Substitutions in a minibinder against a bacterial DUF1573 protein

The target is a DUF1573 domain-containing protein from bacteria.

Target sequence: MKSIMTMFVIASLAFSASAQDAKKTEKGKKQPTEKAAKSQKQTQPITFKTLVIDRPNIAYGADETFTFEFKNTGKTPIIISNVQTSCGCTTADKPSEPVQPGKSSKISVKYDTKRVGDFTKTITVTTNVGDPVVLTIKGKVAPDGGSTAPTAPAH

Starting minibinder, 64 residues: SDIRKIMKKIAEILIEILIMLQEMMQRIRRNGLKNKKDKRIYRILKIIFLIVLEILQAIEKALD

Predicted complex (target, then binder):
């Protein structure tokens, strides 16, 4: 009786000690402590020369293109992922290729100049590098036949 | 029909507010965000800008 119990206890101890030592050498996941150039204060590495274009004297049916120039002032390529207009009367053209650091490009916006009167329209530009940028076109389209032809009625 | 006219007026006002906010944010960023106060102001303006943009987009969708 006594010898059987002693053998059982010894076998348990040997097994436990061996297994515990081997398992502790497993490669722990060390999160890289990158040298954070966390000094990036710039929230928008895309820099537009202007955010608003106002053209108060547009002829009816004119081919008006609003060109928003921008520069990549960051260190990574800029991809324009989406350009959303506020209505179907406005169309926008974006560069299909990434814009390299230090390079400039443009977003071209056309307005339907058969829509007479004052307008204010927004274009929301979504990029891979920050918050959306809202561009604004404003202006006034003159009536059909030129602004000078139909003056006041004859007296 | 009067509700649509009011919504269009509100949309125009919101667009002007967005223009102002973006110009203020650009100006502060151009100054370099040198201290904690300027960084905090920039974050607040960004939050306001995003809220106003969401509201404007909702109004423009409703006017469609």
């Amino acid at each position: 009786m006594k010898s059987i119990m002693t053998m059982f206890v010894i076998a348990s101890l040997a097994f436990s000690a061996s297994a515990q030592d081997a398992k502790k050498t497993e490669k722990g996941k060390k999160q890289p402590t990158e040298k954070a150039a966390k000094s990036q204060k710039q929230t928008q590495p895309i820099t537009f020369k202007t955010l608003v274009i106002d053209r108060p004297n547009i002829a009816y049916g004119a081919d008006e293109t609003f060109t928003f120039e921008f520069k990549n002032t960051g260190k990574t390529p800029i991809i324009i992922s989406n350009v959303q207009t506020s209505c179907g009367c406005t169309t926008a053209d974006k560069p299909s290729e990434p814009v390299q650091p230090g390079k400039s490009s443009k977003i071209s916006v056309k307005y339907d100049t058969k829509r007479v009167g004052d307008f204010t329209k927004t274009i929301t530009v979504t990029t891979n590098v920050g918050d959306p940028v809202v561009l604004t076109i404003k202006g006034k389209v003159a009536p059909d036949g030129g602004s000078t032809a139909p003056t006041a009625p004859a007296h | 029909s009067d509700i649509r006219k009011i919504m269009k007026k509100i949309a125009e006002i919101l667009i002007e507010i967005l223009i102002m906010l973006q110009e203020m944010m650009q100006r502060i960023r151009r100054n370099g965000l040198k201290n904690k106060k300027d960084k905090r102001i920039y974050r607040i303006l960004k939050i306001i800008f995003l809220i106003v943009l969401e509201i404007l987009q909702a109004i423009e969708k409703a006017l469609d």

All structures here are computed, and every statement about binding is inferred from them rather than measured.

Step 1 applies L33F and E60I to the starting design, our initial reference, and gives a poorer predicted binder. In a shifted pose, the binder's loop residue Phe33 reaches target Thr43, and Ile60 in helix 2 rests on target Ser86, which Glu60 only grazed. These added contacts do not explain the decline.

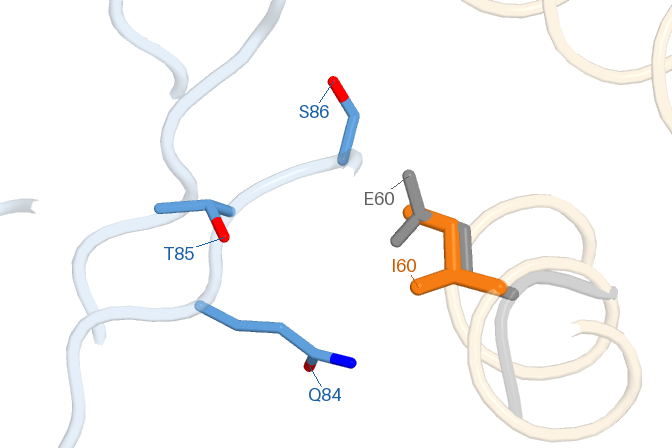
E60I near target Gln84, Thr85 and Ser86, with the old side chain gray, the new one orange and target residues blue. Throughout, dashed lines are the polar contacts of just the one model drawn; the text counts only contacts that most of the models share.

Step 2, R29Y with F49V, leaves predicted binding about the same, so the reference stays. Arg29 in helix 1 touched target Gln44, while the tyrosine also covers target Gln42, Pro45 and Thr73. In helix 2, the smaller Val49 loses phenylalanine's contact with target Val134. Gain and loss may cancel.

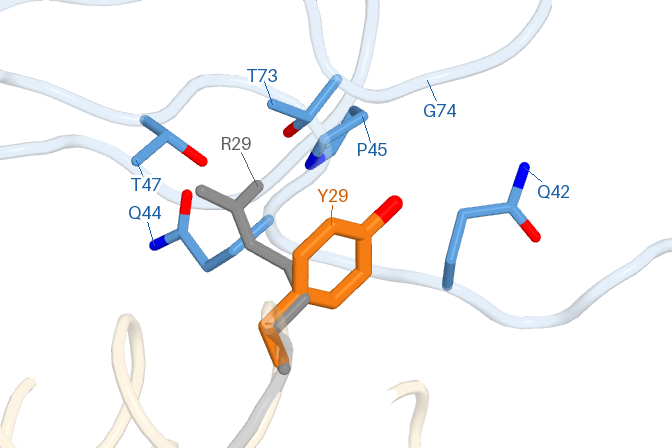
R29Y with target Gln42, Gln44, Pro45 and Thr73.

With I15M and L53F, step 3 yields a far poorer predicted binder. The binder's Ile15 lay against target Thr120 and Thr122, and its Leu53 against target Val134. The variant has no reliable pose, so the idea that longer or bulkier side chains fit these strands badly remains a guess.

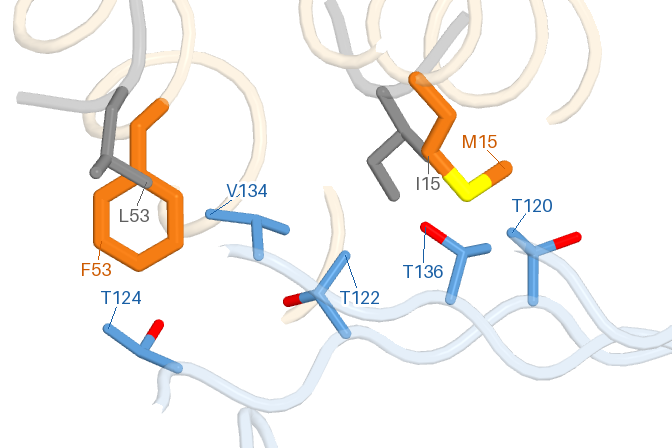
I15M and L53F with target Thr120, Thr122 and Val134.

Step 4 combines I3M, L18V and I19H in helix 1. It is a better predicted binder and becomes the reference. Position 3 makes no lasting contact either way, but Val18 meets target Val134, which Leu18 did not. Ile19 lay on target Val52 and Thr136, whereas His19 rests on Leu51 and Val52 and hydrogen-bonds to Thr136. A ring with polar nitrogens plausibly suits this mixed surface. The pose also shifts, bringing the binder's Glu60 onto target Thr122 and Asp64 onto target Cys87, while its Glu16 loses a salt bridge to target Lys138. No single substitution can take the credit.

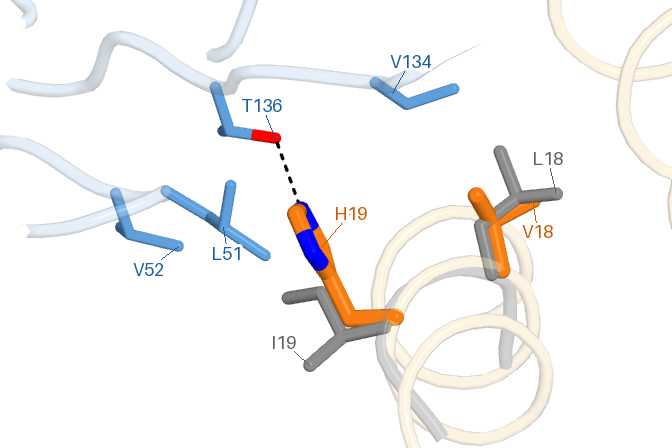
I19H and L18V with target Leu51, Val52, Val134 and Thr136.

K46R, E60N and D64W make step 5 a much poorer predicted binder. Arg46 preserves lysine's salt bridge to target Asp131. The shorter Asn60, however, loses glutamate's hydrogen bonds to target Thr122, and Trp64, at the binder's tip, keeps target Cys87 but cannot form aspartate's salt bridge to Arg115. The lost polar links are the likely cost.

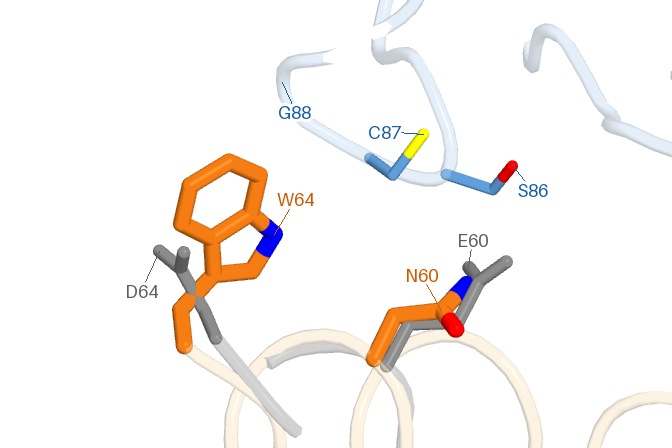
D64W and E60N with target Ser86, Cys87 and Gly88.

Step 6 tries Q22V, Y42N and L56T, and the result is a far poorer predicted binder. The binder's Gln22 hydrogen-bonded to the backbone of target Val134, which a valine side chain cannot do. In helix 2, Asn42 loses tyrosine's hydrogen bond to target Asp131, while Thr56, like leucine, only brushes target Thr122. The missing hydrogen bonds probably matter most.

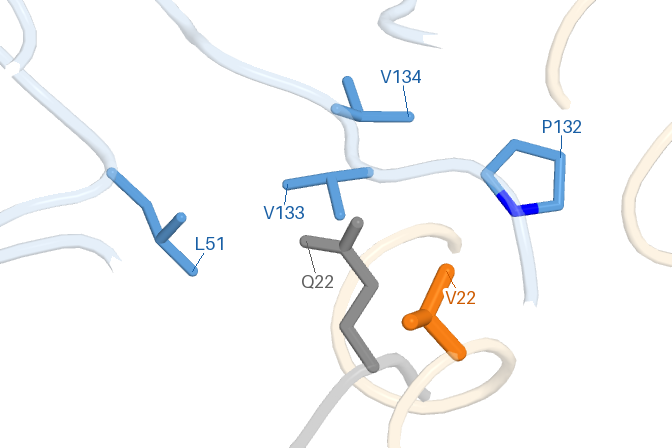
Q22V with target Leu51, Pro132, Val133 and Val134.

Step 7 introduces M20R and I51R, giving a better predicted binder that takes over as the reference. Neither binder position, one in each helix, holds a contact with the target before or after. Arginine generally suits solvent-exposed helix surfaces better than a hydrophobic residue does, but the contacts offer no explanation.

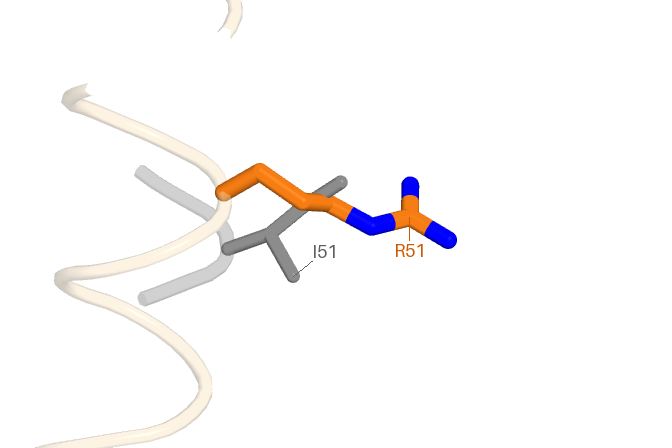
I51R, with no target residue close enough to be drawn.

The pair I15L and Q22W in step 8 produces a much poorer predicted binder. Leu15 only skims the target threonines that isoleucine rested on. Trp22 spreads over target Gln44, Asp131, Pro132 and Val133 but gives up the backbone bond to Val134. The pose shifts, and the binder's His19 loses its bond to target Thr136. Broader contact apparently cannot make up for these losses.

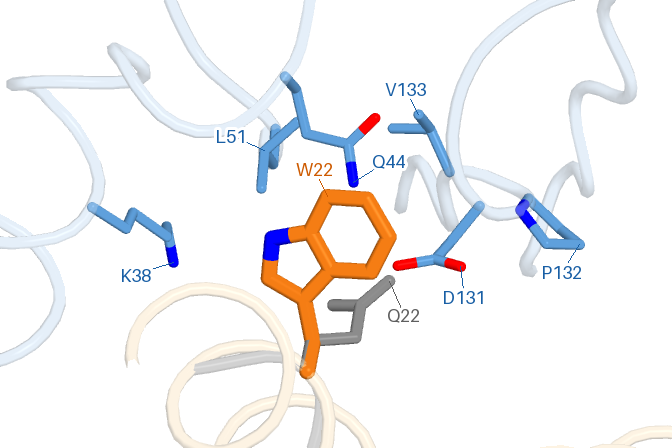
Q22W with target Gln44, Asp131, Pro132 and Val133.

Step 9, Q26A with L56V, is a better predicted binder and the new reference. Ala26 in helix 1 drops glutamine's contact with target Gln44, and Val56 remains at the fringe of target Thr122. Elsewhere, the binder's Glu60 gains contact with target Lys121. Smaller side chains may let the helices settle more comfortably, though neither substitution is tested alone.

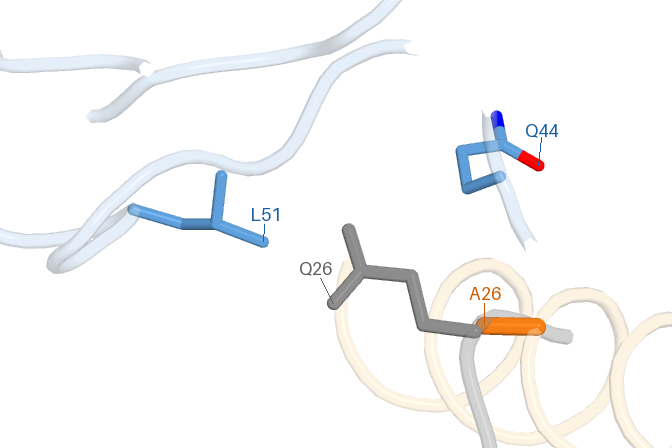
Q26A with target Gln44 and Leu51.

After K39R and I44R in step 10, the design is an equally good predicted binder, and the reference is kept. Both positions lie in helix 2 and make no stable target contact with either side chain. Adding arginine away from the interface is thus no guarantee of a gain.

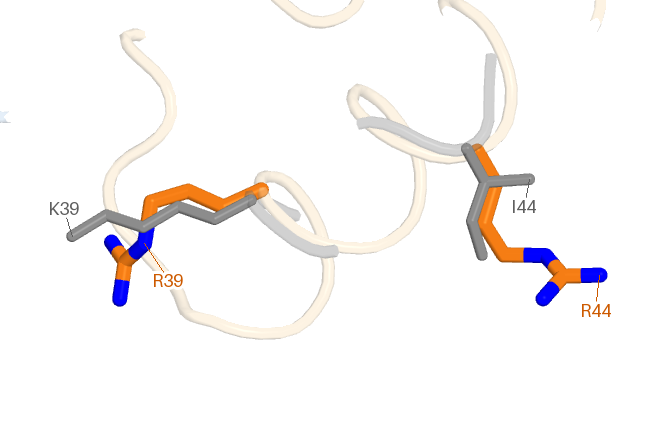
K39R and I44R, with no target residue close enough to be drawn.

Step 11 brings H19K, R29H and K61S, for a far poorer predicted binder. His29 still touches target Gln44, and Ser61 stays marginal to target Ser86. The clear change is at binder position 19, where flexible lysine only grazes target Val52, losing histidine's contact with Leu51 and its bond to Thr136. That is the likeliest cause.

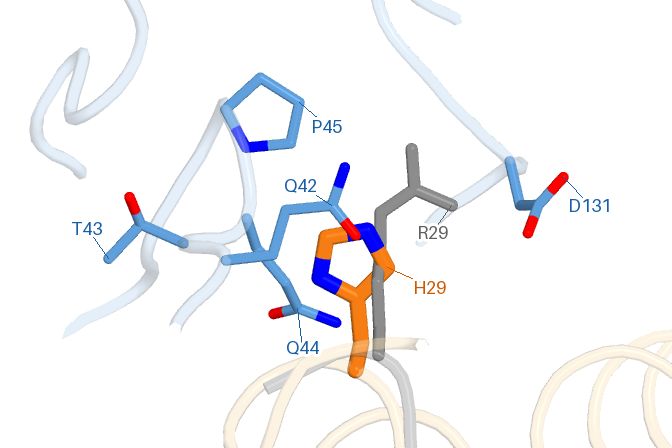
R29H with target Gln42, Thr43, Gln44 and Asp131.

A much poorer predicted binder comes from E12L and E60L in step 12. Leu12 in helix 1 sits more firmly on target Thr120 than glutamate did. Leu60 still touches target Ser86 and Thr122 but cannot hydrogen-bond, and the binder's Asp64 loses its bond to the backbone of target Gly88. This site seems to need polar partners as well as a filled space.

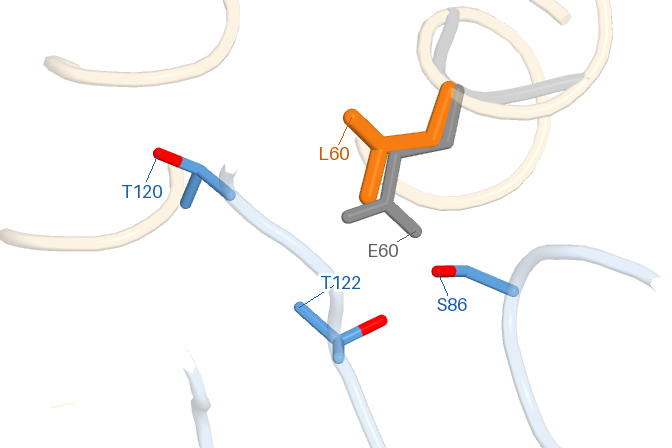
E60L with target Ser86, Thr120 and Thr122.

Step 13 makes E12F, Q22R and D64N, and is a far poorer predicted binder. Phe12 finds no lasting contact. In a shifted pose, Arg22 bonds to the backbone of target Asp131 and Pro132 instead of Val134, suggesting that the particular partner matters. Neutral Asn64 hydrogen-bonds to target Arg115 but loses the salt bridge and the links to Cys87 and Gly88.

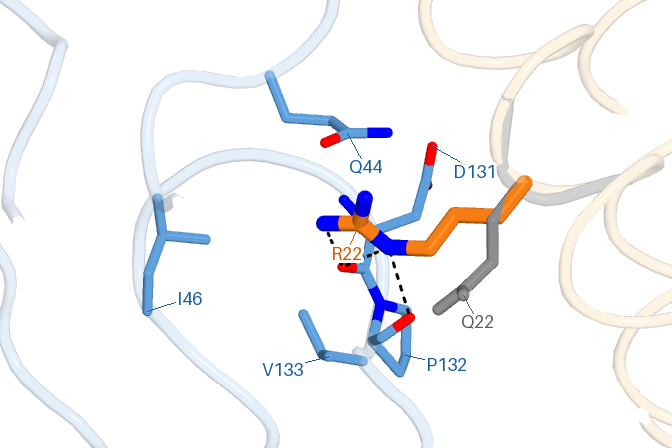
Q22R with target Asp131, Pro132 and Val133.

In step 14, M25F and D64N give a poorer predicted binder. Phe25 in helix 1 loses methionine's contact with target Asp131. Asn64 stays on target Cys87, without the Gly88 hydrogen bond or the Arg115 salt bridge. Asparagine is close to aspartate in shape, so any cost at this position probably reflects the missing charge.

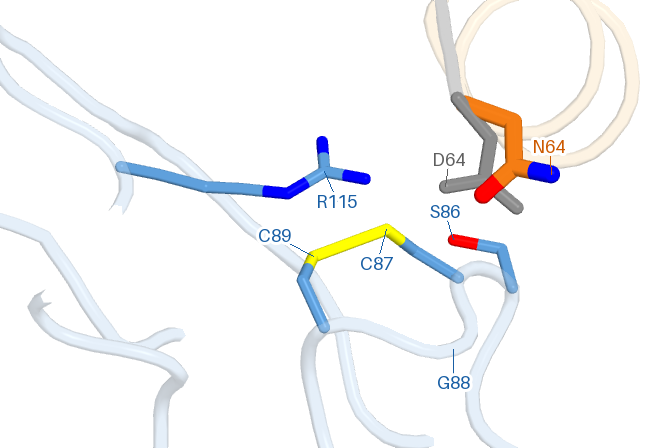
D64N with target Cys87, Gly88 and Arg115.

Step 15 pairs L63E with D64L and is also a poorer predicted binder. Glu63 forms a salt bridge with target Lys121, which Leu63 hardly reached. Leu64, though, loses aspartate's hold on the target's Cys87 and Gly88 and only brushes Arg115. The new charge pair seems insufficient compensation.

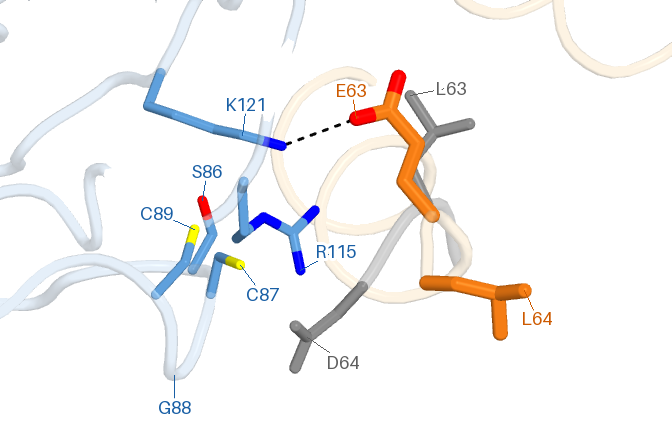
D64L and L63E with target Cys87, Gly88, Arg115 and Lys121.

K8R and E60N turn step 16 into a much poorer predicted binder. Arg8 in helix 1 loses only a faint contact with target Asp118. Asn60 keeps target Ser86 but lets go of Lys121 and Thr122, including the hydrogen bonds. As in step 5, this points to the binder's Glu60 as an anchor.

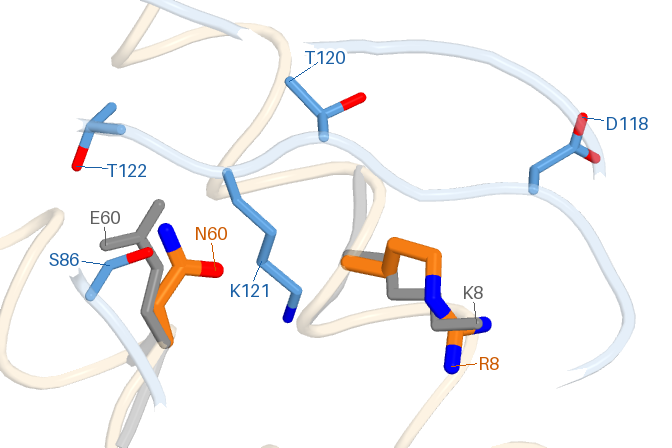
E60N and K8R with target Ser86, Asp118, Lys121 and Thr122.

Step 17, with G32T and Q57Y, is a poorer predicted binder. Thr32 in the binder's loop touches target Lys41, where glycine only neared Gln42. Tyr57 in helix 2 trades glutamine's hydrogen bond to target Thr124 for one to Gln84 and rests on Ser86. The original bond or glycine's flexibility may matter, but the contacts do not settle it.

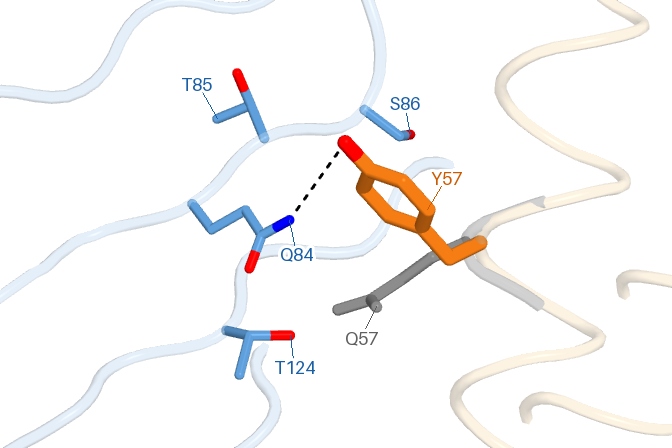
Q57Y with target Gln84, Ser86 and Thr124.

The substitutions A11L and L45A in step 18 lead to a poorer predicted binder. Leu11 only just reaches target Thr120, and binder position 45 has no steady contact either way. The binder's Glu12 gains bonds to target Thr120 and Lys138, while its Asp64 loses the one to Gly88. These mixed changes give no clear reason.

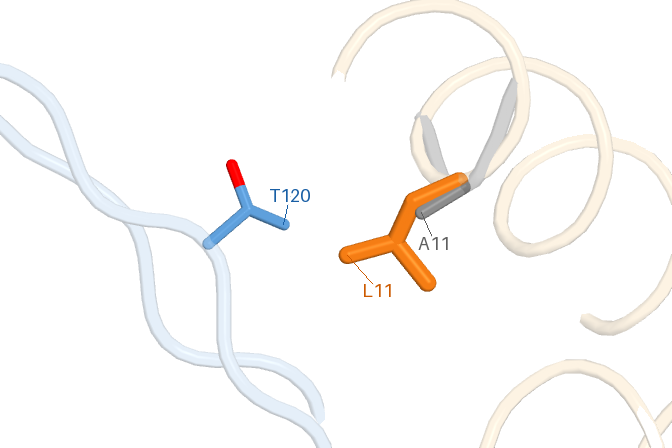
A11L with target Thr120.

Step 19 combines H19V, Y42E and E60D into a far poorer predicted binder. Val19 loses histidine's contacts with target Leu51 and Val52 and its bond to Thr136. Glu42 replaces a hydrogen bond to target Asp131 with a nearby like charge. Asp60 bonds to target Ser86 and Lys121 but no longer reaches Thr122. Any of these could contribute.

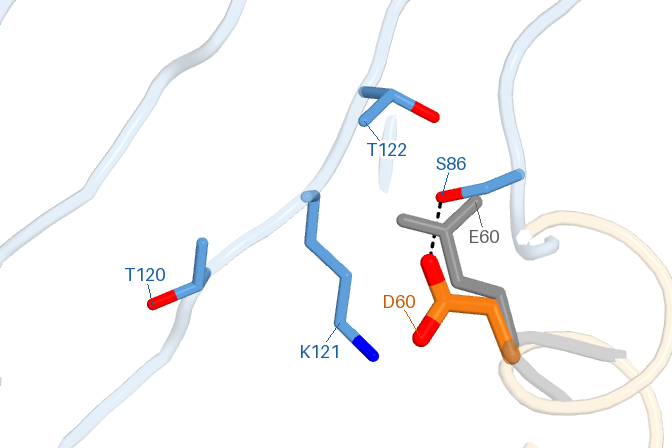
E60D with target Ser86, Lys121 and Thr122.

The best design is the reference from step 9, carrying I3M, L18V, I19H, M20R, Q26A, I51R and L56V. It is a far better predicted binder than the start, with a confidently modelled interface.

Final sequence: SDMRKIMKKIAEILIEIVHRLQEMMARIRRNGLKNKKDKRIYRILKIIFLRVLEIVQAIEKALD

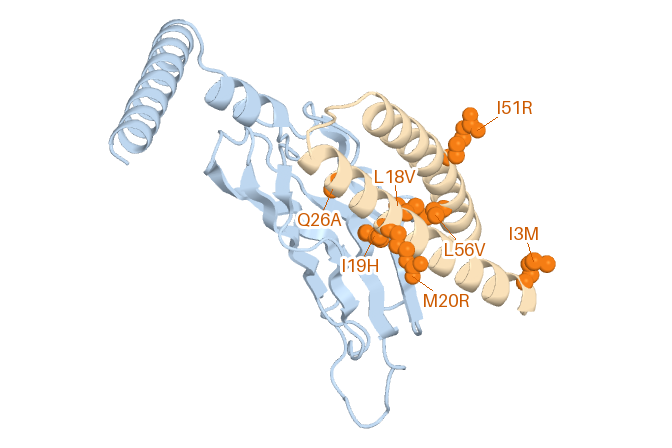
The final complex, with the target pale blue, the binder pale orange and side chains that differ from the start as orange spheres.

The predictions favor a modest hydrophobic patch surrounded by well-placed polar groups, although every substitution was tested alongside others. The binder's Val18, Phe49 and Leu53 gather on target Val134, and its Ile15 lies on target Thr122 and Thr136. The best-supported polar positions are His19 for target Thr136, Gln22 for the backbone of target Val134, Glu60 with the length to bond to target Thr122, and an acidic residue 64 for target Arg115 and Gly88. The binder's Tyr42 and a positive residue 46 complement target Asp131, and its Gln57 bonds to target Thr124.

Small side chains at binder positions 26 and 56 and arginines at 20 and 51 accompany predicted gains. The predictions argue against trading the polar anchors for hydrophobic bulk, shortening Glu60, neutralizing Asp64 or placing an acid beside target Asp131.